Scientist: Which surface does the binder cover on our target, a DUF5615 domain-containing protein from Methanomicrobiales?

The target sequence is: MKFLADENVPASVVRMLENAGVHIRSIGADTPGISDRDVMKYALEEERIILTFDKDFGELAIKDTICPVPGVILLRLPGMKPDQLAGFITQILTSRDDWDGHFSVIEKERIRMRPLPPP

The starting nanobody (VHH) is: EVQLVESGGGLVQPGGSLRLSCAASGFIVNDNFTAWYRQAPGKGRELVAGITRRGSINYADSVKGRFTISRDNAKNTLYLQMNSLRPEDTAVYYCAALVPDYETGLLVFHWGQGTLVTVSS

Backbone model:
Amino acid sequence: MKFLADENVPASVVRMLENAGVHIRSIGADTPGISDRDVMKYALEEERIILTFDKDFGELAIKDTICPVPGVILLRLPGMKPDQLAGFITQILTSRDDWDGHFSVIEKERIRMRPLPPP
Amino acid sequence: EVQLVESGGGLVQPGGSLRLSCAASGFIVNDNFTAWYRQAPGKGRELVAGITRRGSINYADSVKGRFTISRDNAKNTLYLQMNSLRPEDTAVYYCAALVPDYETGLLVFHWGQGTLVTVSS
């Protein structure tokens, strides 16, 4: 599975995920200041599941999108330091192969997954 | 210049079939996300079926099992086979493609003019 991290995911976390074998790239390093809608276009073009801390991103993907993104993973992990964060995210992302077509919310104690609605 | 030209719309009875075609120029259909959208009167435009350059296909739940998206690389054409048509499938159907814009460097949706499909007894 391939992932696209938005600019809200720290570059150090993305690098640690890459080093752990996660197929991920950061849009913030390549296209600073990009809008959420344009991130969705890149996710569709590159067939990547979006990884984000931005809770409003999930609303955008659900409510009204011309872009049928492959999937969205919202991270809700307050208080985790970068090392802890990268280790935890690596474990979660590699624990499943069914992220496609879902809006997923990852919390410390639970994962909530729902199908993305058609636009 | 990117162009998308739809054809194949018309009036059909419930349970009937239609095949929509979208002739593309200015880009390669197989190298880009291409899709069919539809818009019923007073409603927003919705995805019907999309196909990525790698061949991954996405259907709206309302059309799964009835509609088939396909493409022909030699003709640079996108198709939508619509079977078991229902009155609620009545809409203007649009061909779309996500193509890089030379001037901005960003990906931009390009749209055809639309073709009307009416399903009525």

Colleague: The site takes in a helix bearing both charged and hydrophobic side chains, several neighbouring loops and a little of one strand. All structures and binding outcomes here are computed, not measured. Residues are numbered sequentially along each chain, without an antibody numbering scheme. Each candidate is compared with the working design, meaning the best so far.

Scientist: What does F109V do in the binder's CDR3?

Colleague: It makes the nanobody less likely to bind, by the model. Valine replaces a broad aromatic ring with a short, branched side chain. Neither this candidate nor the starting design can be placed reliably on the target, so no particular contact explains the drop. Phe109 stays.

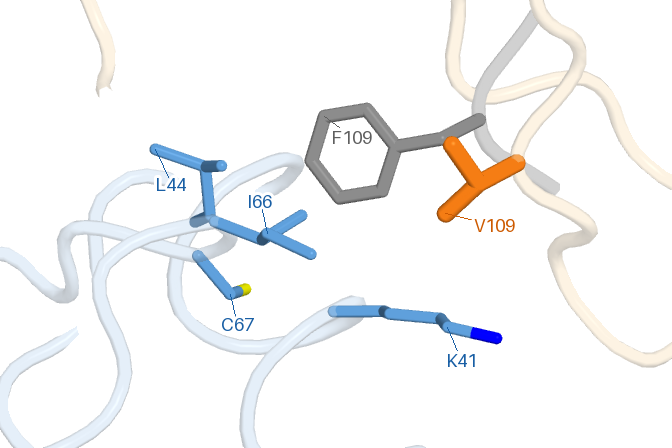
F109V is shown with the old side chain in gray, the new one in orange and target residues Lys41, Leu44, Ile66 and Cys67 in blue. The close-ups each come from a single predicted structure, whose polar contacts are dashed; the text counts only contacts that most of the models share.

Scientist: And R54N, in CDR2?

Colleague: The model rates binding as less likely. Asparagine can still form hydrogen bonds, but it lacks arginine's reach and positive charge. With the binder's placement uncertain, we cannot tell which difference matters. The working design keeps Arg54.

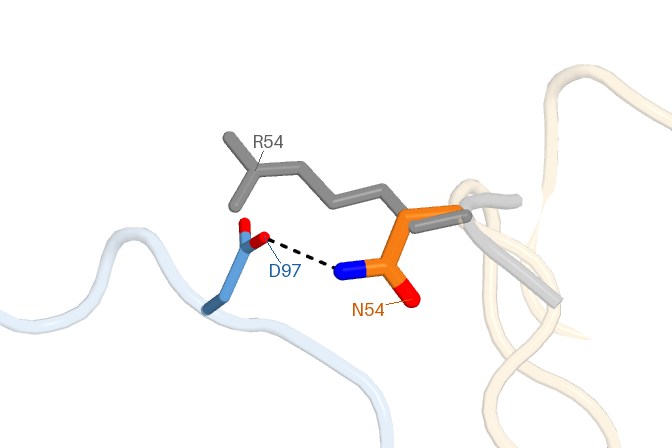
R54N appears near target Asp97, with the old binder laid onto the new pose.

Scientist: How does F33T fare in CDR1?

Colleague: This candidate is predicted to be less likely to bind and is set aside. Threonine is much smaller and more polar than phenylalanine. Losing the ring may remove useful packing surface, though there are no dependable contacts to confirm that.

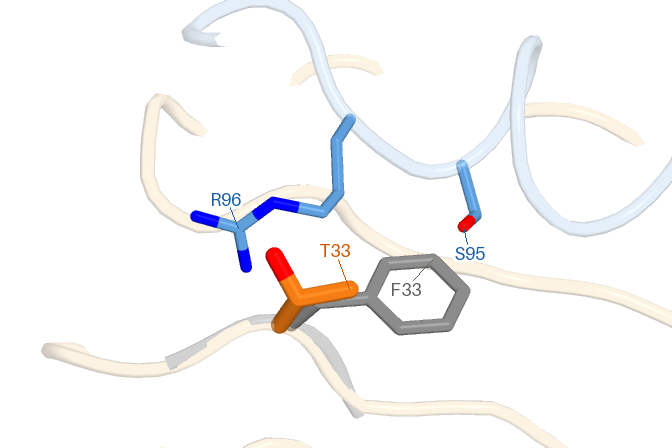
F33T is drawn with target Ser95 and Arg96, the old binder overlaid on the new pose.

Scientist: What about F33S at the same position?

Colleague: Serine also lowers the modelled chance of binding, so Phe33 remains. The pose is still unresolved, but the serine and threonine results together suggest that a small side chain with a hydroxyl is a poor substitute for the ring.

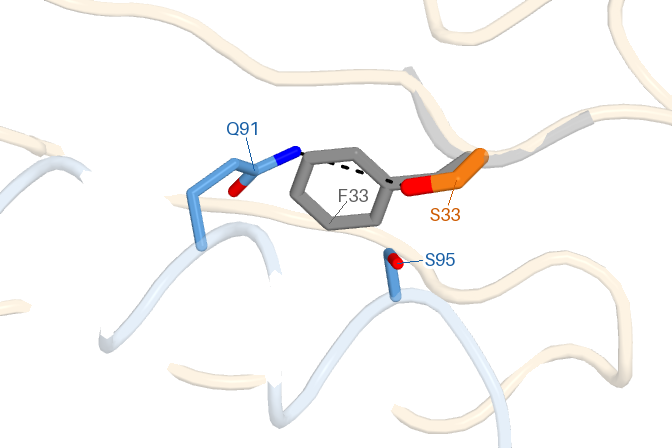
Target Gln91 and Ser95 accompany F33S, with the old binder placed on the new pose.

Scientist: Back in CDR3, what happens with F109I?

Colleague: By the model, it is less likely to bind, and we keep Phe109. Isoleucine is larger than valine, yet both fall short of phenylalanine. Hydrophobic character alone may be insufficient here, although the uncertain pose offers no direct explanation.

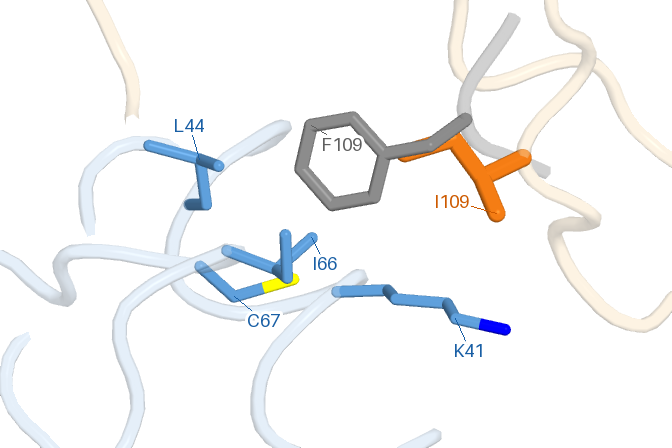
F109I is shown among target Lys41, Leu44, Ile66 and Cys67.

Scientist: How does L98Y, near the start of CDR3, compare?

Colleague: Binding becomes less likely in the prediction. Tyrosine puts a rigid ring and a polar tip where leucine has a compact hydrocarbon branch. Neither version settles convincingly on the target, so the cause is open. Leu98 is retained.

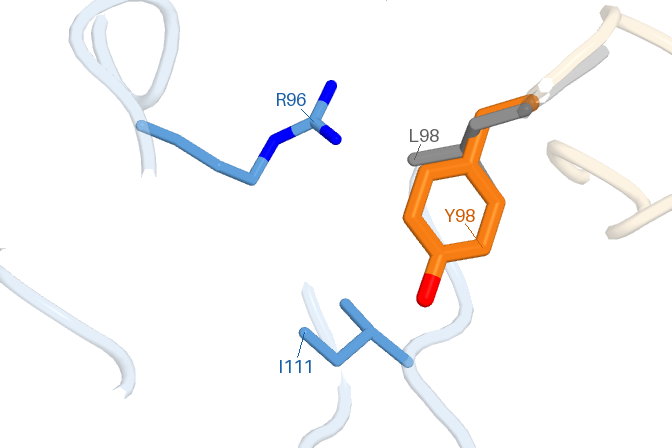
L98Y appears with target Arg96 and Ile111, the old binder superimposed on the new pose.

Scientist: What does the model make of F33M?

Colleague: It finds the candidate less likely to bind, leaving the working design as it is. Methionine preserves much of the hydrophobic bulk but is flexible and has no ring. That points toward a preference for aromatic shape, though again without trustworthy contacts.

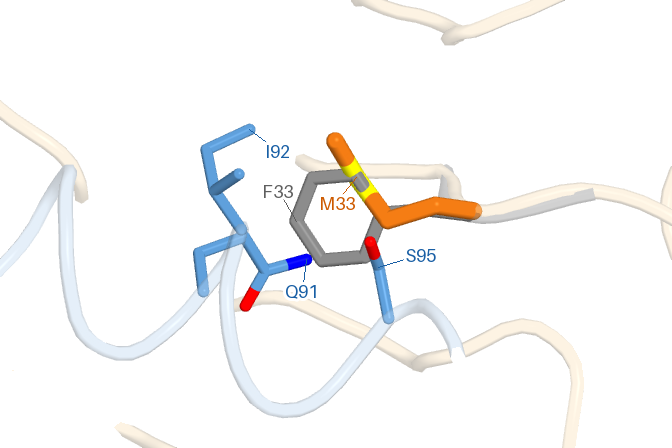
F33M is drawn beside target Gln91, Ile92 and Ser95, with the old binder laid onto the new pose.

Scientist: And L107F, further along CDR3?

Colleague: The predicted likelihood of binding falls, so Leu107 stays. Both side chains are hydrophobic, which suggests that size or shape is responsible. The complex is too uncertain to say more.

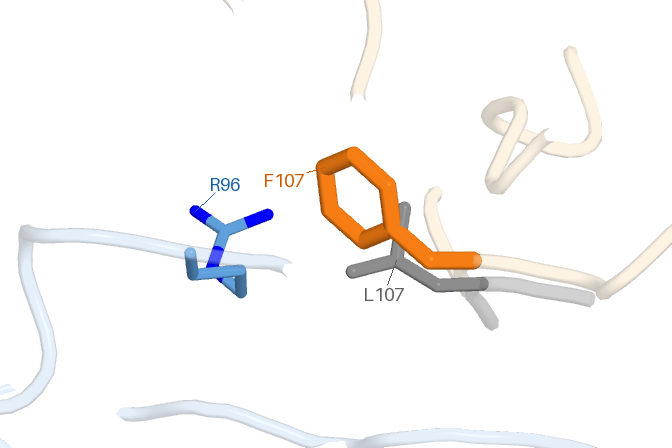
L107F is shown near target Arg96, the old binder overlaid on the new pose.

Scientist: What comes of L98W?

Colleague: It too is less likely to bind, according to the model, and is dropped. Tryptophan and tyrosine both trail leucine, so binder position 98 may have little room for a large ring. No reliable pose is available to test that idea.

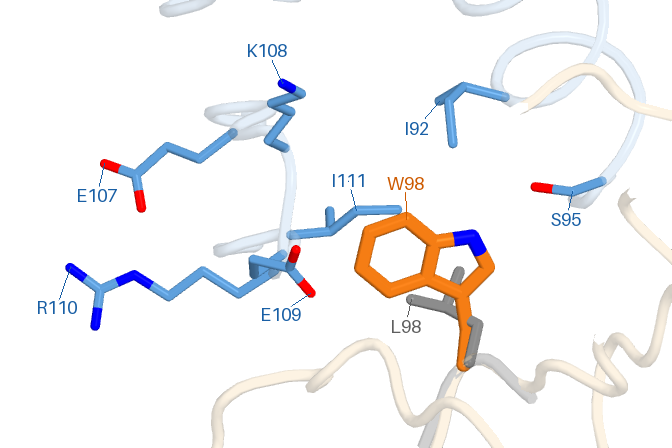
L98W appears with target residues including Ile92, Glu107, Arg110 and Ile111, the old binder placed on the new pose.

Scientist: How about F33Y in CDR1?

Colleague: This candidate is more likely to bind, by the model, and becomes the working design. The nanobody now has a well-defined pose, in which Tyr33 rests against target Leu44 and its backbone hydrogen-bonds to target Glu45. Tyrosine keeps the ring that threonine, serine and methionine lack, and a ring with a polar tip plausibly suits a hydrophobic spot beside acidic residues. The hydroxyl has no evident partner, however, so its advantage is not fully explained.

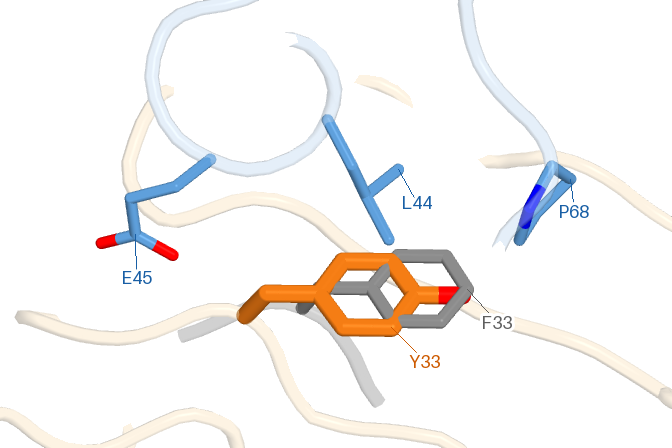
F33Y is shown with target Leu44, Glu45 and Pro68.

Scientist: With Tyr33 in place, what does L107Y do?

Colleague: It makes binding far less likely in the model. The binder's Leu107 lies against Lys41, Tyr42 and Glu45 on the target helix, and with tyrosine the defined pose is lost. Even lysine and glutamate have hydrocarbon stems that leucine can nestle against. Since phenylalanine also fares worse, this spot probably fits a branched side chain better than a ring. We keep Leu107.

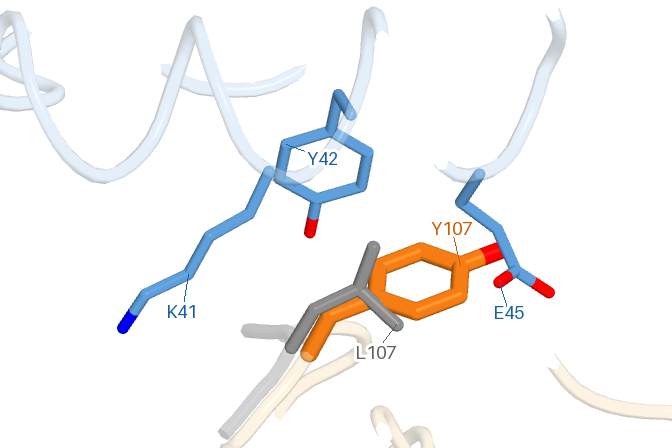
L107Y appears beside target Lys41, Tyr42 and Glu45, with the variant laid onto the earlier design's pose.

Scientist: What is the result for S56L in CDR2?

Colleague: The candidate is much less likely to bind, by the prediction, and is discarded. The binder's Ser56 hydrogen-bonds to target Glu47, whereas the leucine version has no dependable placement. Leucine's side chain cannot make that bond, and putting hydrocarbon beside a carboxylate may add to the cost.

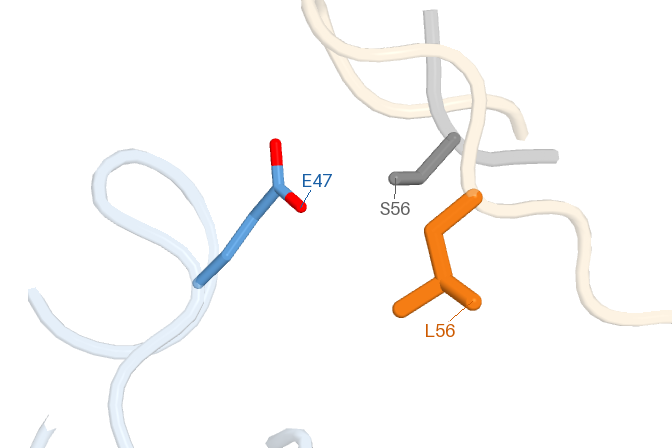
S56L is drawn next to target Glu47.

Scientist: And V108I in CDR3?

Colleague: The model judges it less likely to bind, so Val108 remains. Valine makes no consistent contact with the target, yet adding one carbon leaves the pose uncertain. The contacts do not explain this, though an effect on the loop's own shape is possible.

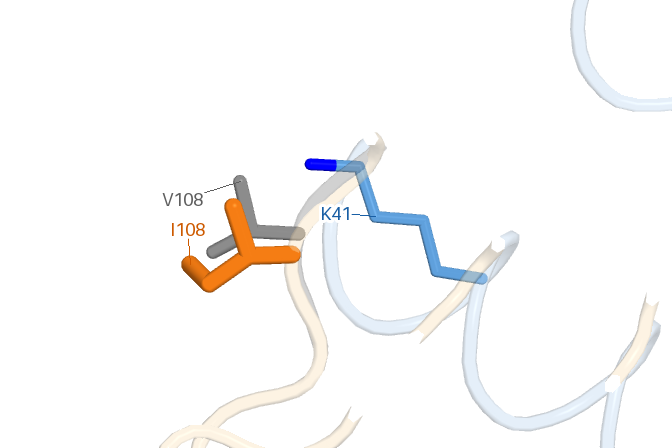
V108I is shown with target Lys41, the variant overlaid on the earlier design's pose.

Scientist: What happens with S56R?

Colleague: Binding is more likely by the model, and the substitution is carried forward. The serine's hydrogen bond to target Glu47 gives way to a salt bridge between Arg56 and target Asp100. Meanwhile, the binder's Arg53 loses its salt bridge to target Glu45. The exchange appears worthwhile, perhaps because arginine, unlike leucine, offers these acidic surroundings a long, positively charged partner.

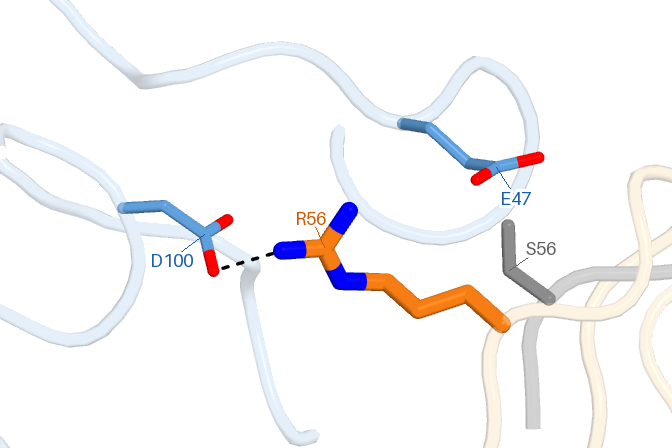
S56R appears with target Glu47 and Asp100.

Scientist: How does N32D in CDR1 turn out?

Colleague: It is about as likely to bind as the working design, the model says. The binder's Asn32 only grazes target Glu45. Aspartate sits against that residue but brings two negative charges together, so closer packing and repulsion may roughly cancel. Asn32 stays.

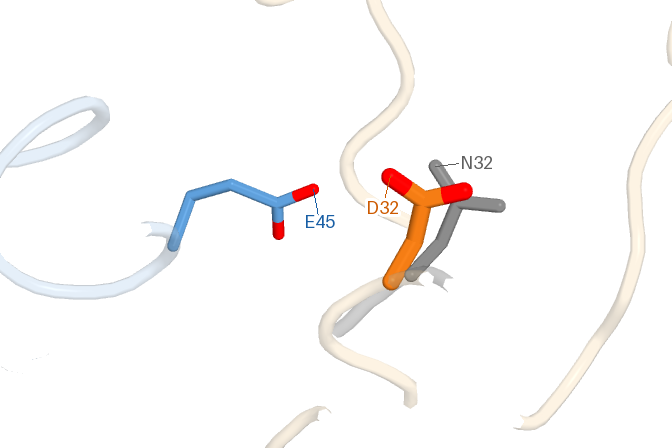
N32D is drawn beside target Glu45.

Scientist: What about V99G in CDR3?

Colleague: The model makes this candidate more likely to bind, and Gly99 joins the working design. Neither valine nor glycine holds a lasting contact with the target, but other residues in the loop respond. The binder's Leu98 gains packing against target Leu44 and Glu45, and a hydrogen bond to target Tyr42 shifts from the backbone of binder Gly105 to that of Leu107. Glycine's small size and backbone freedom may let CDR3 settle against the helix.

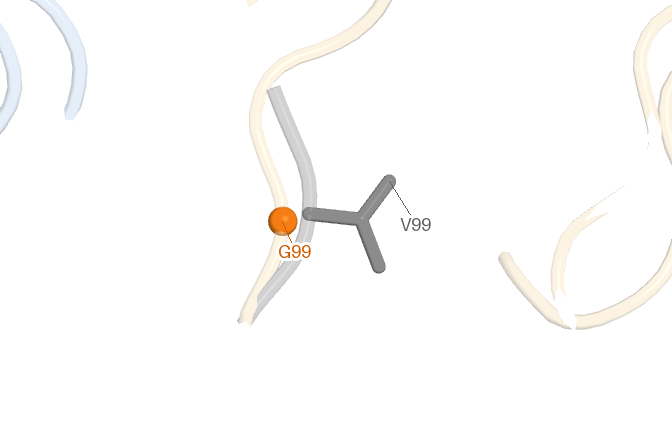
V99G is shown with no target residue close enough to be drawn.

Scientist: And R53S in CDR2?

Colleague: The predicted chance of binding is essentially unchanged. The binder's Arg53 only brushes target Glu45, Glu46 and Glu47, and serine keeps faint contact with Glu45 and Glu47. Binder Tyr33 also loses its packing against target Pro68. With its salt bridge already gone, Arg53 probably contributes little, but serine offers no advantage and is not adopted.

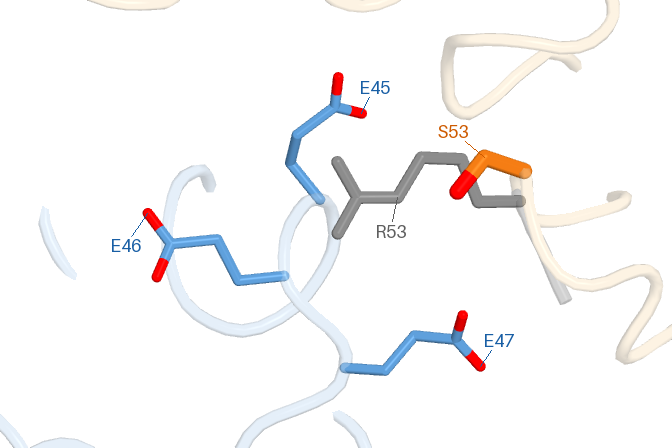
R53S appears with target Glu45, Glu46 and Glu47.

Scientist: Which design ranks highest overall?

Colleague: The one combining F33Y, S56R and V99G. By the model, it is far more likely to bind than the starting design, and its interface is predicted with confidence.

Its sequence is: EVQLVESGGGLVQPGGSLRLSCAASGFIVNDNYTAWYRQAPGKGRELVAGITRRGRINYADSVKGRFTISRDNAKNTLYLQMNSLRPEDTAVYYCAALGPDYETGLLVFHWGQGTLVTVSS

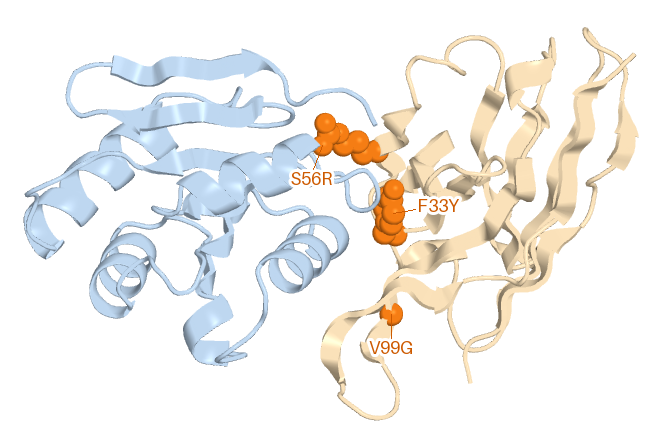
The whole final complex shows the target in pale blue and the binder in pale orange, with side chains that differ from the start as orange spheres.

Scientist: So what does this target want from a binder?

Colleague: Along the target helix, the predictions favor tyrosine at binder position 33 and leucines at 98 and 107, which together cover target Lys41, Tyr42, Leu44 and Glu45. They prefer phenylalanine at 109, where it spans target Lys41, Ile66 and Cys67. Glycine at 99 seems to help CDR3 indirectly.

At the acidic loops, they favor polar and positive partners from CDR2. Binder Arg56 pairs with target Asp100, while target Glu47 receives a hydrogen bond from binder Thr52 and a salt bridge from binder Arg54, despite the nearby positive charge of target Lys2.

The framework also takes part, though no substitution tests it. Binder Tyr37, Arg45 and Trp111 gather around target Ile66. Binder Leu47 meets target Thr65, Pro68 and Pro119, and binder Asp61 lies against target Pro118.

On the binder, the predictions argue against aromatic rings at 98 or 107, giving up the rings at 33 or 109, asparagine at 54, leucine at 56 and isoleucine at 108. They favor closely fitted hydrophobic side chains on the helix, with arginines reaching the acidic residues beside it.